Interface review of a minibinder against a Cellvibrio RelE/ParE family toxin

Target, a type II toxin-antitoxin system RelE/ParE family toxin from Cellvibrio (possibly one domain of it): MRYRISHEASMDLARIYWHGAAKFGEQQAERYYQLLIEQFEKISNAPLAFQSVNNVREGYRRSVCGADSIYYRISNQDGAVEIMRILGRQDLSENL

Starting minibinder, 76 residues: QELEEELKKAVRFFRRFAILLARIPVKSKEDFEIALDDLIDFAASIGGGDGEANYEKLKKAFKKYAEKALEEREKQ

Modelled complex:
Amino acid sequence: MRYRISHEASMDLARIYWHGAAKFGEQQAERYYQLLIEQFEKISNAPLAFQSVNNVREGYRRSVCGADSIYYRISNQDGAVEIMRILGRQDLSENL
Amino acid sequence: QELEEELKKAVRFFRRFAILLARIPVKSKEDFEIALDDLIDFAASIGGGDGEANYEKLKKAFKKYAEKALEEREKQ
Repeated sequence: MRYRISHEASMDLARIYWHGAAKFGEQQAERYYQLLIEQFEKISNAPLAFQSVNNVREGYRRSVCGADSIYYRISNQDGAVEIMRILGRQDLSENL
Repeated sequence: QELEEELKKAVRFFRRFAILLARIPVKSKEDFEIALDDLIDFAASIGGGDGEANYEKLKKAFKKYAEKALEEREKQ
């Protein structure tokens, strides 16, 4: 199973990388970025293994990586995993 | 100086993250172009602060690097 990332989630990644680089340094931001990419791969390999969050957004699932939640869905069109948002815990209530 | 350091950070951030972004799977070429435009705006606002001339100068520079990233993606 393949995955793809939305432009909204792409900007979530950019903000996470920038803040991580500013706070912890570029090397640490790189390591965390790789952890997020690895989690996308884990999601794509077992898309039903992670928690449904229909009470937050219909059809979405959530996988935790570090301090962030990865929100994704499975496309009805071709079955691909679509990474929709990557949000911190507080962002969960305000941006979904 | 302080402005020069912020500019250097914004340039390093954009160069590095544009490369990373070009390597992840996206929904379409159009979706990638939207993400890249948003990245340009984000990085230019960080490096330019309130200076409109700096912001526009950074946008032009980042657009040049973005064109290279698009060319590399199309070659693959």

The site runs from the target's N-terminal strand, around Tyr3 to Ile5, along a helical face from His7 to Trp18, and over to Glu26, Glu30, Tyr33 and Ile37. The binder meets it with two helices and the loop between them. All structures and effects here are computed by comparing predicted interfaces, and none is measured. Each step applies its swaps to the incumbent, the best design so far.

The first step swaps binder Arg12 to Tyr, Asp38 to Leu and Ile46 to Leu. On the target, Arg12 forms a salt bridge with Glu26, Asp38 rests against Met11, and Ile46 against Trp18. On a quick pass, the trio seems to hurt predicted binding badly. No reliable bound arrangement emerges, so the starting design stays. Tyrosine cannot keep the salt bridge, but any of the three swaps could be responsible.

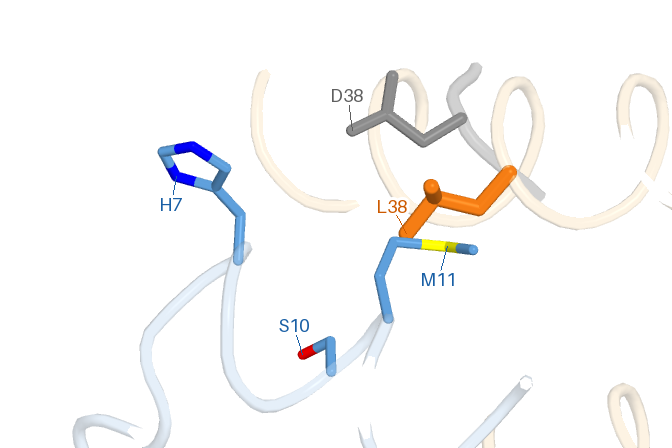
Asp38 to Leu, overlaid on the incumbent's pose near target His7, Ser10 and Met11, with the old side chain gray, the new one orange and target residues blue. The close-ups each come from a single predicted structure, whose polar contacts are dashed; only those that persist from model to model count as bonds in the text.

Next come binder Arg16 to Thr, Pro25 to Leu and Asp31 to Asn. Arg16 pairs with target Glu30, Pro25 lies against target Tyr3 and shares a backbone hydrogen bond with Ile5, and Asp31 hydrogen-bonds to target His7. The way I see it, this is a large loss for predicted binding. The complex becomes uncertain, and with three separate patches altered, the cause is too.

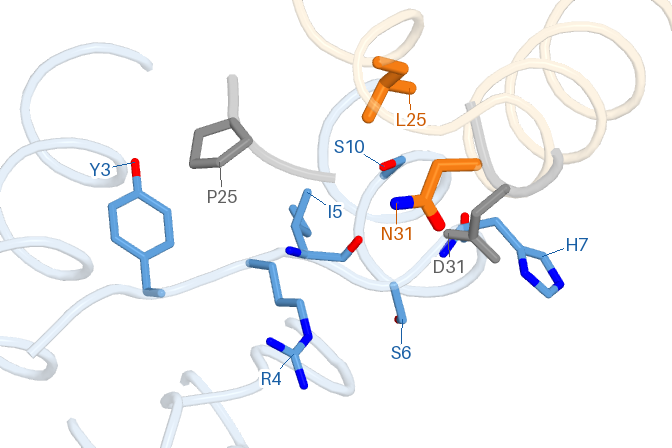
Asp31 to Asn and Pro25 to Leu, overlaid on the incumbent's pose beside target Tyr3 through His7.

Binder Phe17 to Ala changes a first-helix residue that sits among target Leu13, Ala14, Tyr17 and Tyr33. Set against the incumbent, the variant is a far weaker binder in the prediction, with no dependable placement. A methyl group cannot fill the space of a phenyl ring, so the swap probably hollows out the hydrophobic center of the interface.

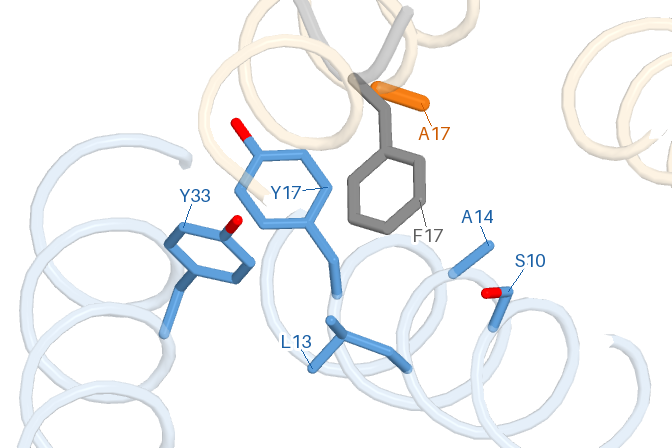
Phe17 to Ala among target Leu13, Ala14, Tyr17 and Tyr33.

Binder Asp31 to Gly, Ile34 to Val and Ala35 to Gly all alter second-helix residues that touch target His7. Evaluated for predicted binding, the set is called strongly unfavorable. The model cannot settle on a complex. Smaller side chains may leave His7 uncovered, and the glycines may also loosen the helix.

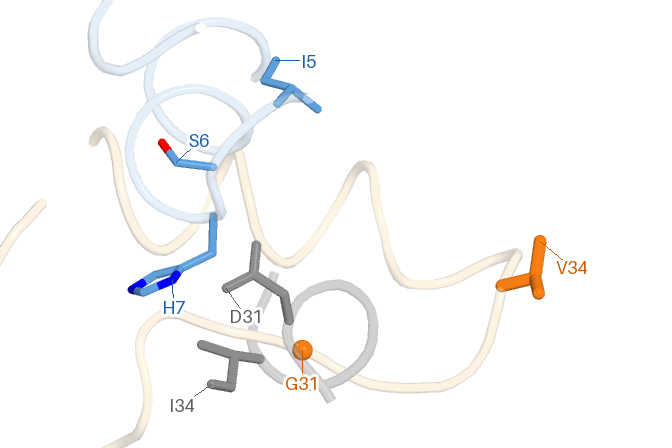
Asp31 to Gly and Ile34 to Val, overlaid on the incumbent's pose near target Ile5, Ser6 and His7.

The following step combines binder Phe13 to Lys, Ile24 to Gln and Pro25 to Leu. Phe13 contacts target Ala14, Tyr17 and Trp18, Ile24 contacts target Ile5, Tyr33 and Ile37, and Pro25 adjoins the target's strand. According to the prediction, the binder becomes much worse at holding the target. Its position is unresolved. Polar groups on nonpolar patches are a plausible cost, though the proline swap confounds that reading.

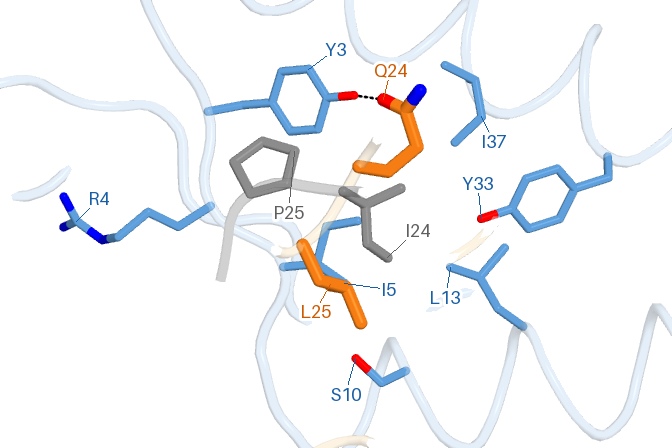
Ile24 to Gln and Pro25 to Leu near target Tyr3, Ile5, Tyr33 and Ile37.

Binder Pro25 to Leu is then tried alone, at the loop position that meets target Tyr3 and Ile5. Carrying it, the binder is expected to be far weaker than the incumbent. Again no trustworthy complex forms, so this swap could by itself account for both earlier combinations containing it. Proline restricts its own backbone, which probably holds the loop in shape for the hydrogen bond to Ile5.

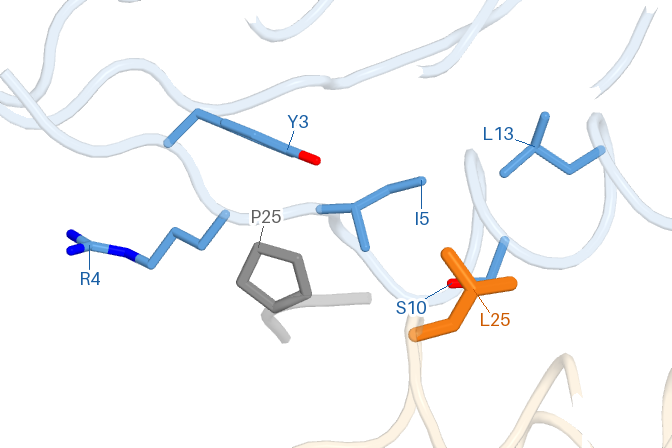
Pro25 to Leu, overlaid on the incumbent's pose beside target Tyr3, Arg4 and Ile5.

Binder Phe13 to Lys is now joined by Arg23 to Lys and Ile24 to Asp. Phe13 lies against target Ala14, Tyr17 and Trp18, Arg23 has no consistent target partner, and Ile24 meets target Ile5, Tyr33 and Ile37. At a glance, these seem to hurt modelled binding severely. The binder finds no clear placement. Burying a carboxylate among nonpolar side chains is costly, which makes Asp24 a suspect, though it is not isolated.

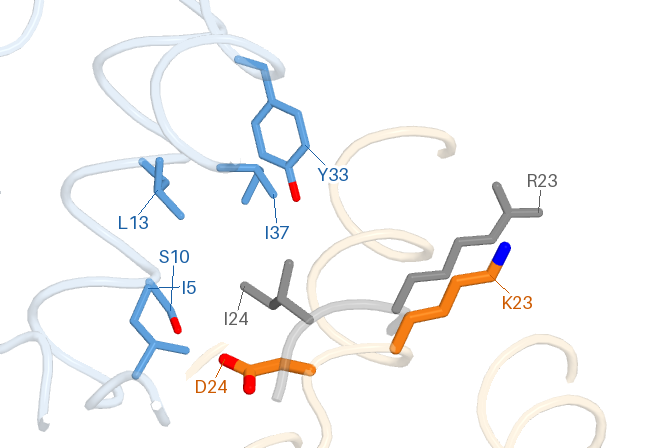
Ile24 to Asp and Arg23 to Lys, overlaid on the incumbent's pose near target Ile5, Tyr33 and Ile37.

Binder Arg16 to Val, Asp31 to Glu and Asp38 to His change the partners of target Glu30, His7 and Met11, respectively. As I read the prediction, this is a heavy loss for binding. No convincing complex remains. Valine cannot form a salt bridge, and glutamate keeps its charge but may overreach His7; the separate costs are unknown.

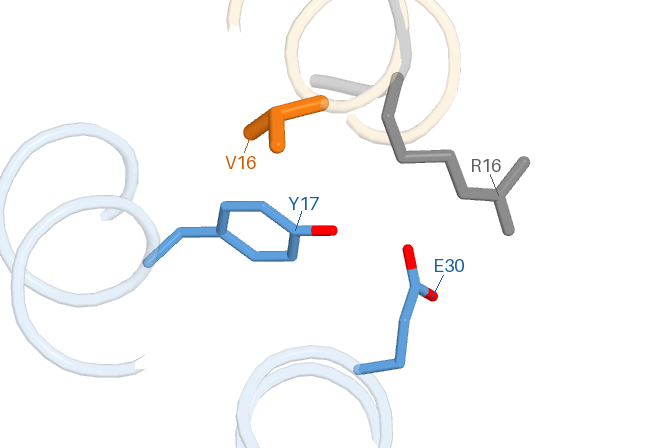
Arg16 to Val, overlaid on the incumbent's pose near target Tyr17 and Glu30.

Binder Asp38 to Trp changes only the residue resting on target Met11. Against the incumbent, this variant is computed to be a much weaker binder, and its docking is uncertain. Although methionine often welcomes an aromatic neighbor, the indole may be too bulky here. Leucine and histidine also appeared in losing variants, so the aspartate's own polar character may matter too.

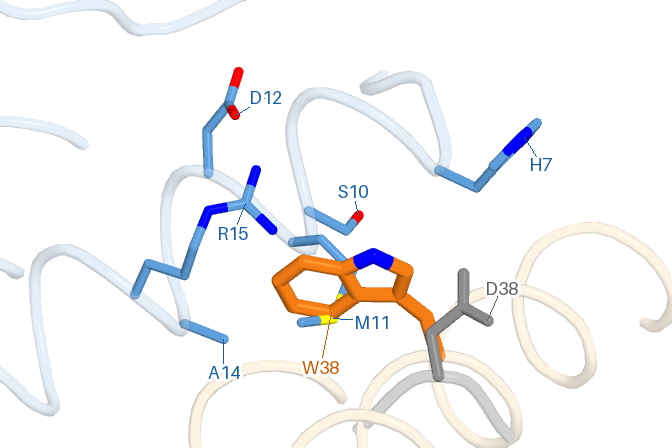
Asp38 to Trp, overlaid on the incumbent's pose near target His7, Met11, Ala14 and Arg15.

Binder Arg16 to Glu reverses the charge in the salt bridge with target Glu30. The call on its predicted binding is sharply unfavorable. No credible pose survives. The likely reason is that an attraction becomes a repulsion, and the threonine and valine variants are consistent with a need for positive charge here.

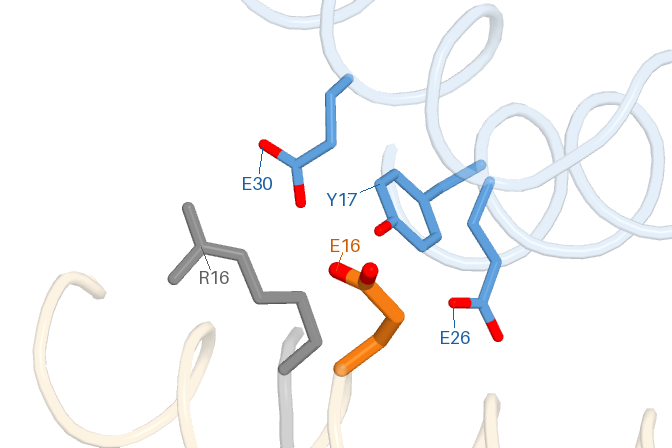
Arg16 to Glu, overlaid on the incumbent's pose near target Tyr17, Glu26 and Glu30.

Binder Asp31 to Lys replaces a residue that hydrogen-bonds to target His7, including its backbone. The prediction makes the binder far worse at holding the target, with no well-defined complex. A short carboxylate suits a backbone NH near the start of a helix, whereas lysine cannot accept that bond. The asparagine, glycine and glutamate variants fit a need for both charge and reach, though each carried other swaps.

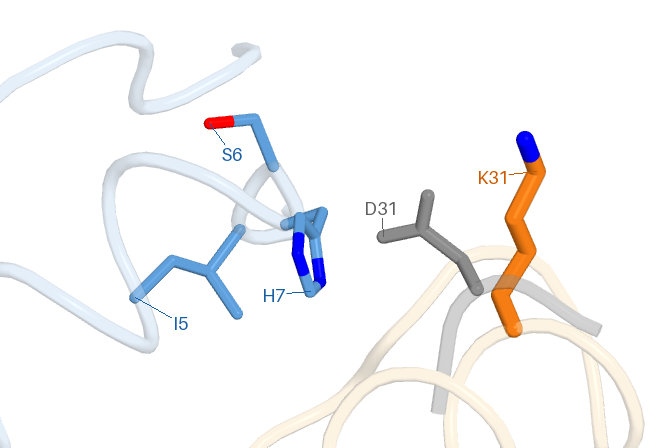
Asp31 to Lys beside target Ile5, Ser6 and His7.

Binder Ile24 to Leu alters the loop residue that touches target Ile5, Tyr33 and Ile37. Carrying it, the binder is predicted to be far stronger, and it becomes the incumbent. Leu24 keeps target Ile5 and reaches Leu13 in place of Tyr33 and Ile37. Unlike glutamine or aspartate, leucine stays nonpolar, and moving the branch one carbon outward may ease the loop's fit. The contacts alone do not explain so large a gain.

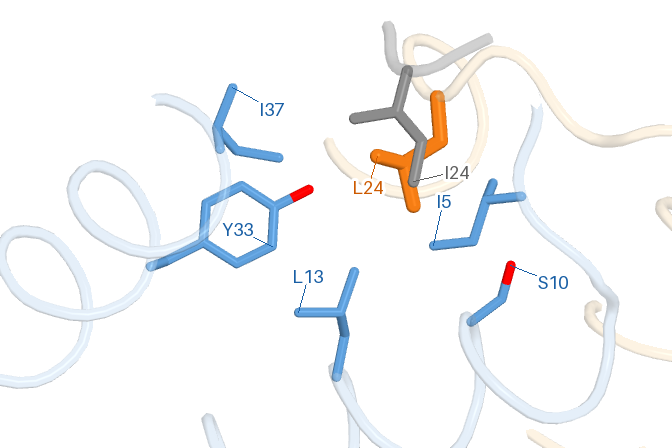
Ile24 to Leu among target Ile5, Leu13, Tyr33 and Ile37.

With Leu24 in place, the next step makes binder Ala35 to Tyr, Phe42 to Tyr and Ile46 to Gln. On the target, Ala35 touches His7, Phe42 lies across Met11, Arg15 and Trp18, and Ile46 meets Trp18. A quick pass suggests that the trio helps predicted binding, and all three swaps carry forward.

Tyr35 hydrogen-bonds to the backbone of target Ile5 and His7 and lies against Ser6, His7 and Ser10. Tyr42 adds target Ala14 to its contacts, and Gln46 adds a hydrogen bond to Trp18. Elsewhere, binder Ala10 gains target Trp18 and Pro25 gains target Met1 and Arg4, while Leu24 loses target Leu13 and Lys27 loses target Ile5. Adding hydrogen bonds while retaining packing probably helps, but no single swap can take the credit.

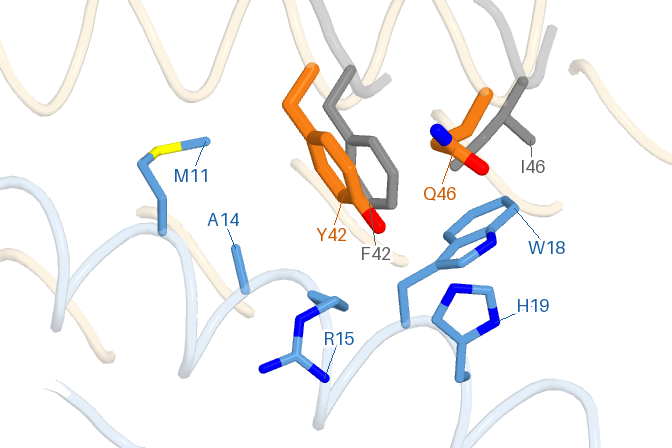
Phe42 to Tyr and Ile46 to Gln near target Met11, Ala14, Arg15 and Trp18.

Binder Phe13 to Lys, Pro25 to Leu and Lys27 to Gln follow. Phe13 still covers target Ala14, Tyr17 and Trp18, Pro25 spans target Met1, Tyr3, Arg4 and Ile5, and Lys27 sits close to the like-charged target Arg4. To my eye, this is a major loss for computed binding. The pose cannot be trusted, as in every earlier variant lacking the proline.

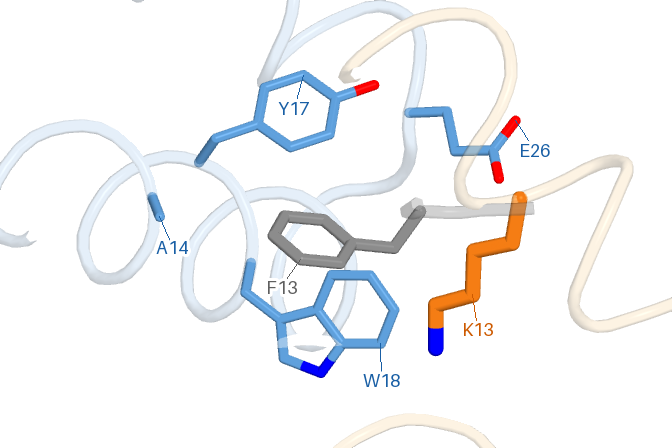
Phe13 to Lys near target Ala14, Tyr17, Trp18 and Glu26.

Binder Leu20 to Glu changes a residue packed against target Tyr17 and Tyr33. Set beside the incumbent, the variant is a far weaker predicted binder. Glu20 keeps Tyr33 but loses Tyr17. Binder Phe13 trades target Ala14 for Ala21 and Glu26, and contact with target Trp18 is lost by binder Lys9 and gained by Ala43. A charge probably suits this aromatic patch poorly, especially with target Glu30 nearby.

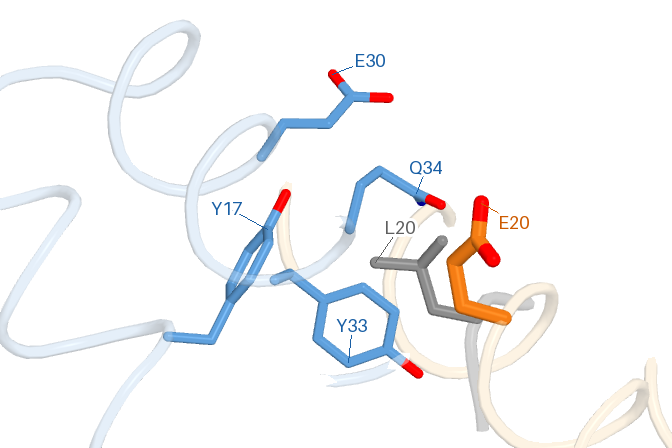
Leu20 to Glu near target Tyr17, Glu30, Tyr33 and Gln34.

Next are binder Leu21 to Ile, Asp38 to Gly and Ala43 to Asn. Leu21 only grazes target Ser10 and Tyr33, Asp38 now hydrogen-bonds to target His7, and Ala43 has no regular target contact. Assessed for predicted binding, the combination is very unfavorable. It yields no reliable complex. Glycine removes the hydrogen bond and may weaken the helix, but the other swaps could disturb the binder's own packing.

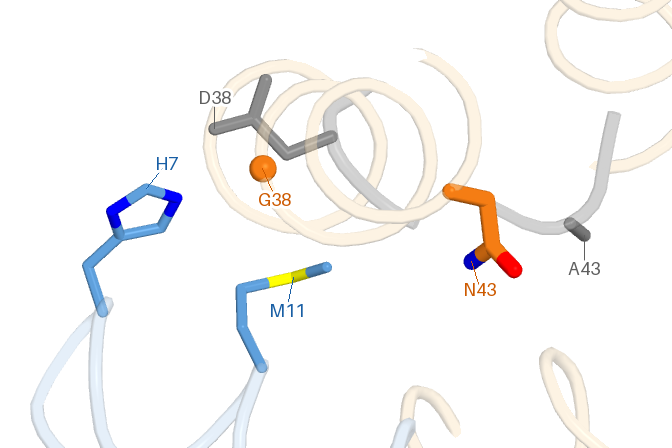
Asp38 to Gly and Ala43 to Asn, overlaid on the incumbent's pose near target His7 and Met11.

Binder Phe13 to Lys, Leu21 to Ile and Lys27 to Gln are then combined. On the target, Phe13 covers Ala14, Tyr17 and Trp18, Leu21 brushes Ser10 and Tyr33, and Lys27 adjoins Arg4. By the prediction, the binder is worse at holding the target, so the incumbent stays.

Lys13 keeps target Tyr17 and Trp18 and trades Ala14 for Ala21 and Glu26. Ile21 meets target Tyr33, and Gln27 hydrogen-bonds to target Arg4. Binder Phe17 and Leu39 gain target Trp18 and Asp38 regains target Met11, but Lys9 and Ala10 lose Trp18, and Arg12 loses its salt bridge to target Glu26. Those losses may outweigh the relief of repulsion at Arg4. Since a pose survives, Lys13 alone is unlikely to explain the earlier collapses.

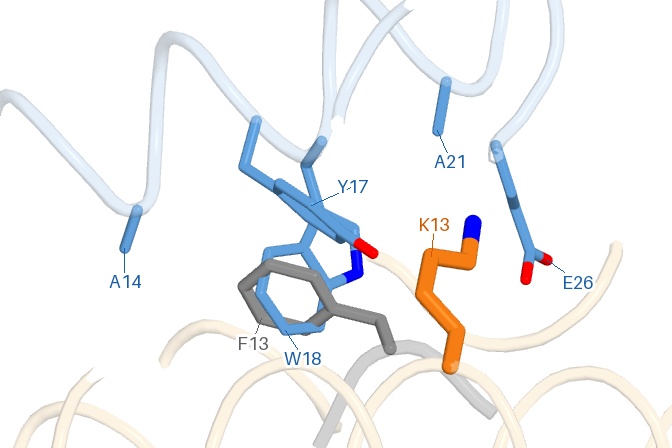
Phe13 to Lys near target Ala14, Tyr17, Trp18, Ala21 and Glu26.

Another step makes binder Phe13 to Trp, Tyr35 to Phe and Tyr42 to Asp. Phe13 faces target Ala14, Tyr17 and Trp18, Tyr35 bonds to the target backbone at Ile5 and His7, and Tyr42 spans target Met11, Ala14, Arg15 and Trp18. With these swaps, the binder is expected to be far weaker than the incumbent. No firm placement is found. Extra bulk at 13, the missing hydroxyl at 35 and the missing ring at 42 could each contribute.

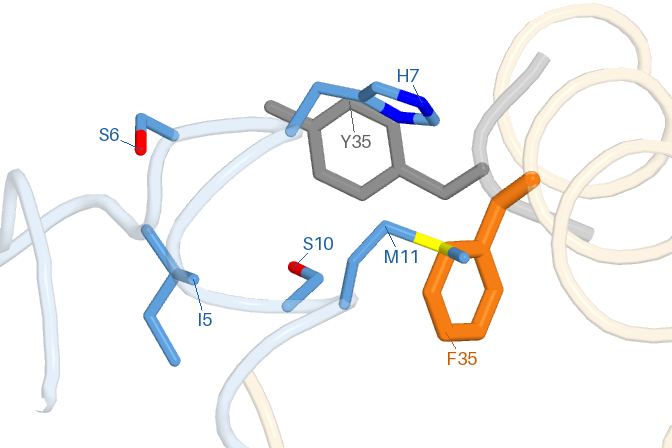
Tyr35 to Phe near target Ile5, Ser6, His7, Ser10 and Met11.

The best design overall carries Ile24 to Leu, Ala35 to Tyr, Phe42 to Tyr and Ile46 to Gln. Its interface is modelled with confidence, and its predicted binding is far better than the start's.

Final design: QELEEELKKAVRFFRRFAILLARLPVKSKEDFEIYLDDLIDYAASQGGGDGEANYEKLKKAFKKYAEKALEEREKQ

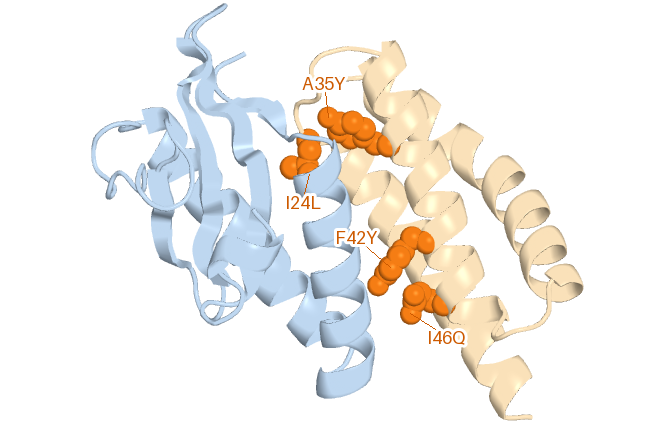
The whole final complex, with the target pale blue, the binder pale orange and side chains that differ from the start as orange spheres.

The predictions favor a nonpolar center, with binder Phe17 and Leu20 against target Tyr17 and Tyr33 and, less certainly, Phe13 against target Ala14, Tyr17 and Trp18. At the edge, they favor binder Arg16 opposite target Glu30, and probably Arg12 opposite Glu26. Along the target's N-terminal strand, they favor Leu24 and Pro25 in the binder's loop. On the second helix they favor, as a set, Tyr35 bonding to the target backbone, Tyr42 covering the face from Met11 to Trp18, and Gln46 bonding to Trp18.

Binder Asp38 looks worth keeping beside target His7. So does Asp31, although it was varied only in the starting design and has no steady target contact in the final one. The single swaps argue against shrinking position 17, placing an acid at 16 or 20, replacing the proline at 25, putting a positive charge at 31, or adding a large ring at 38.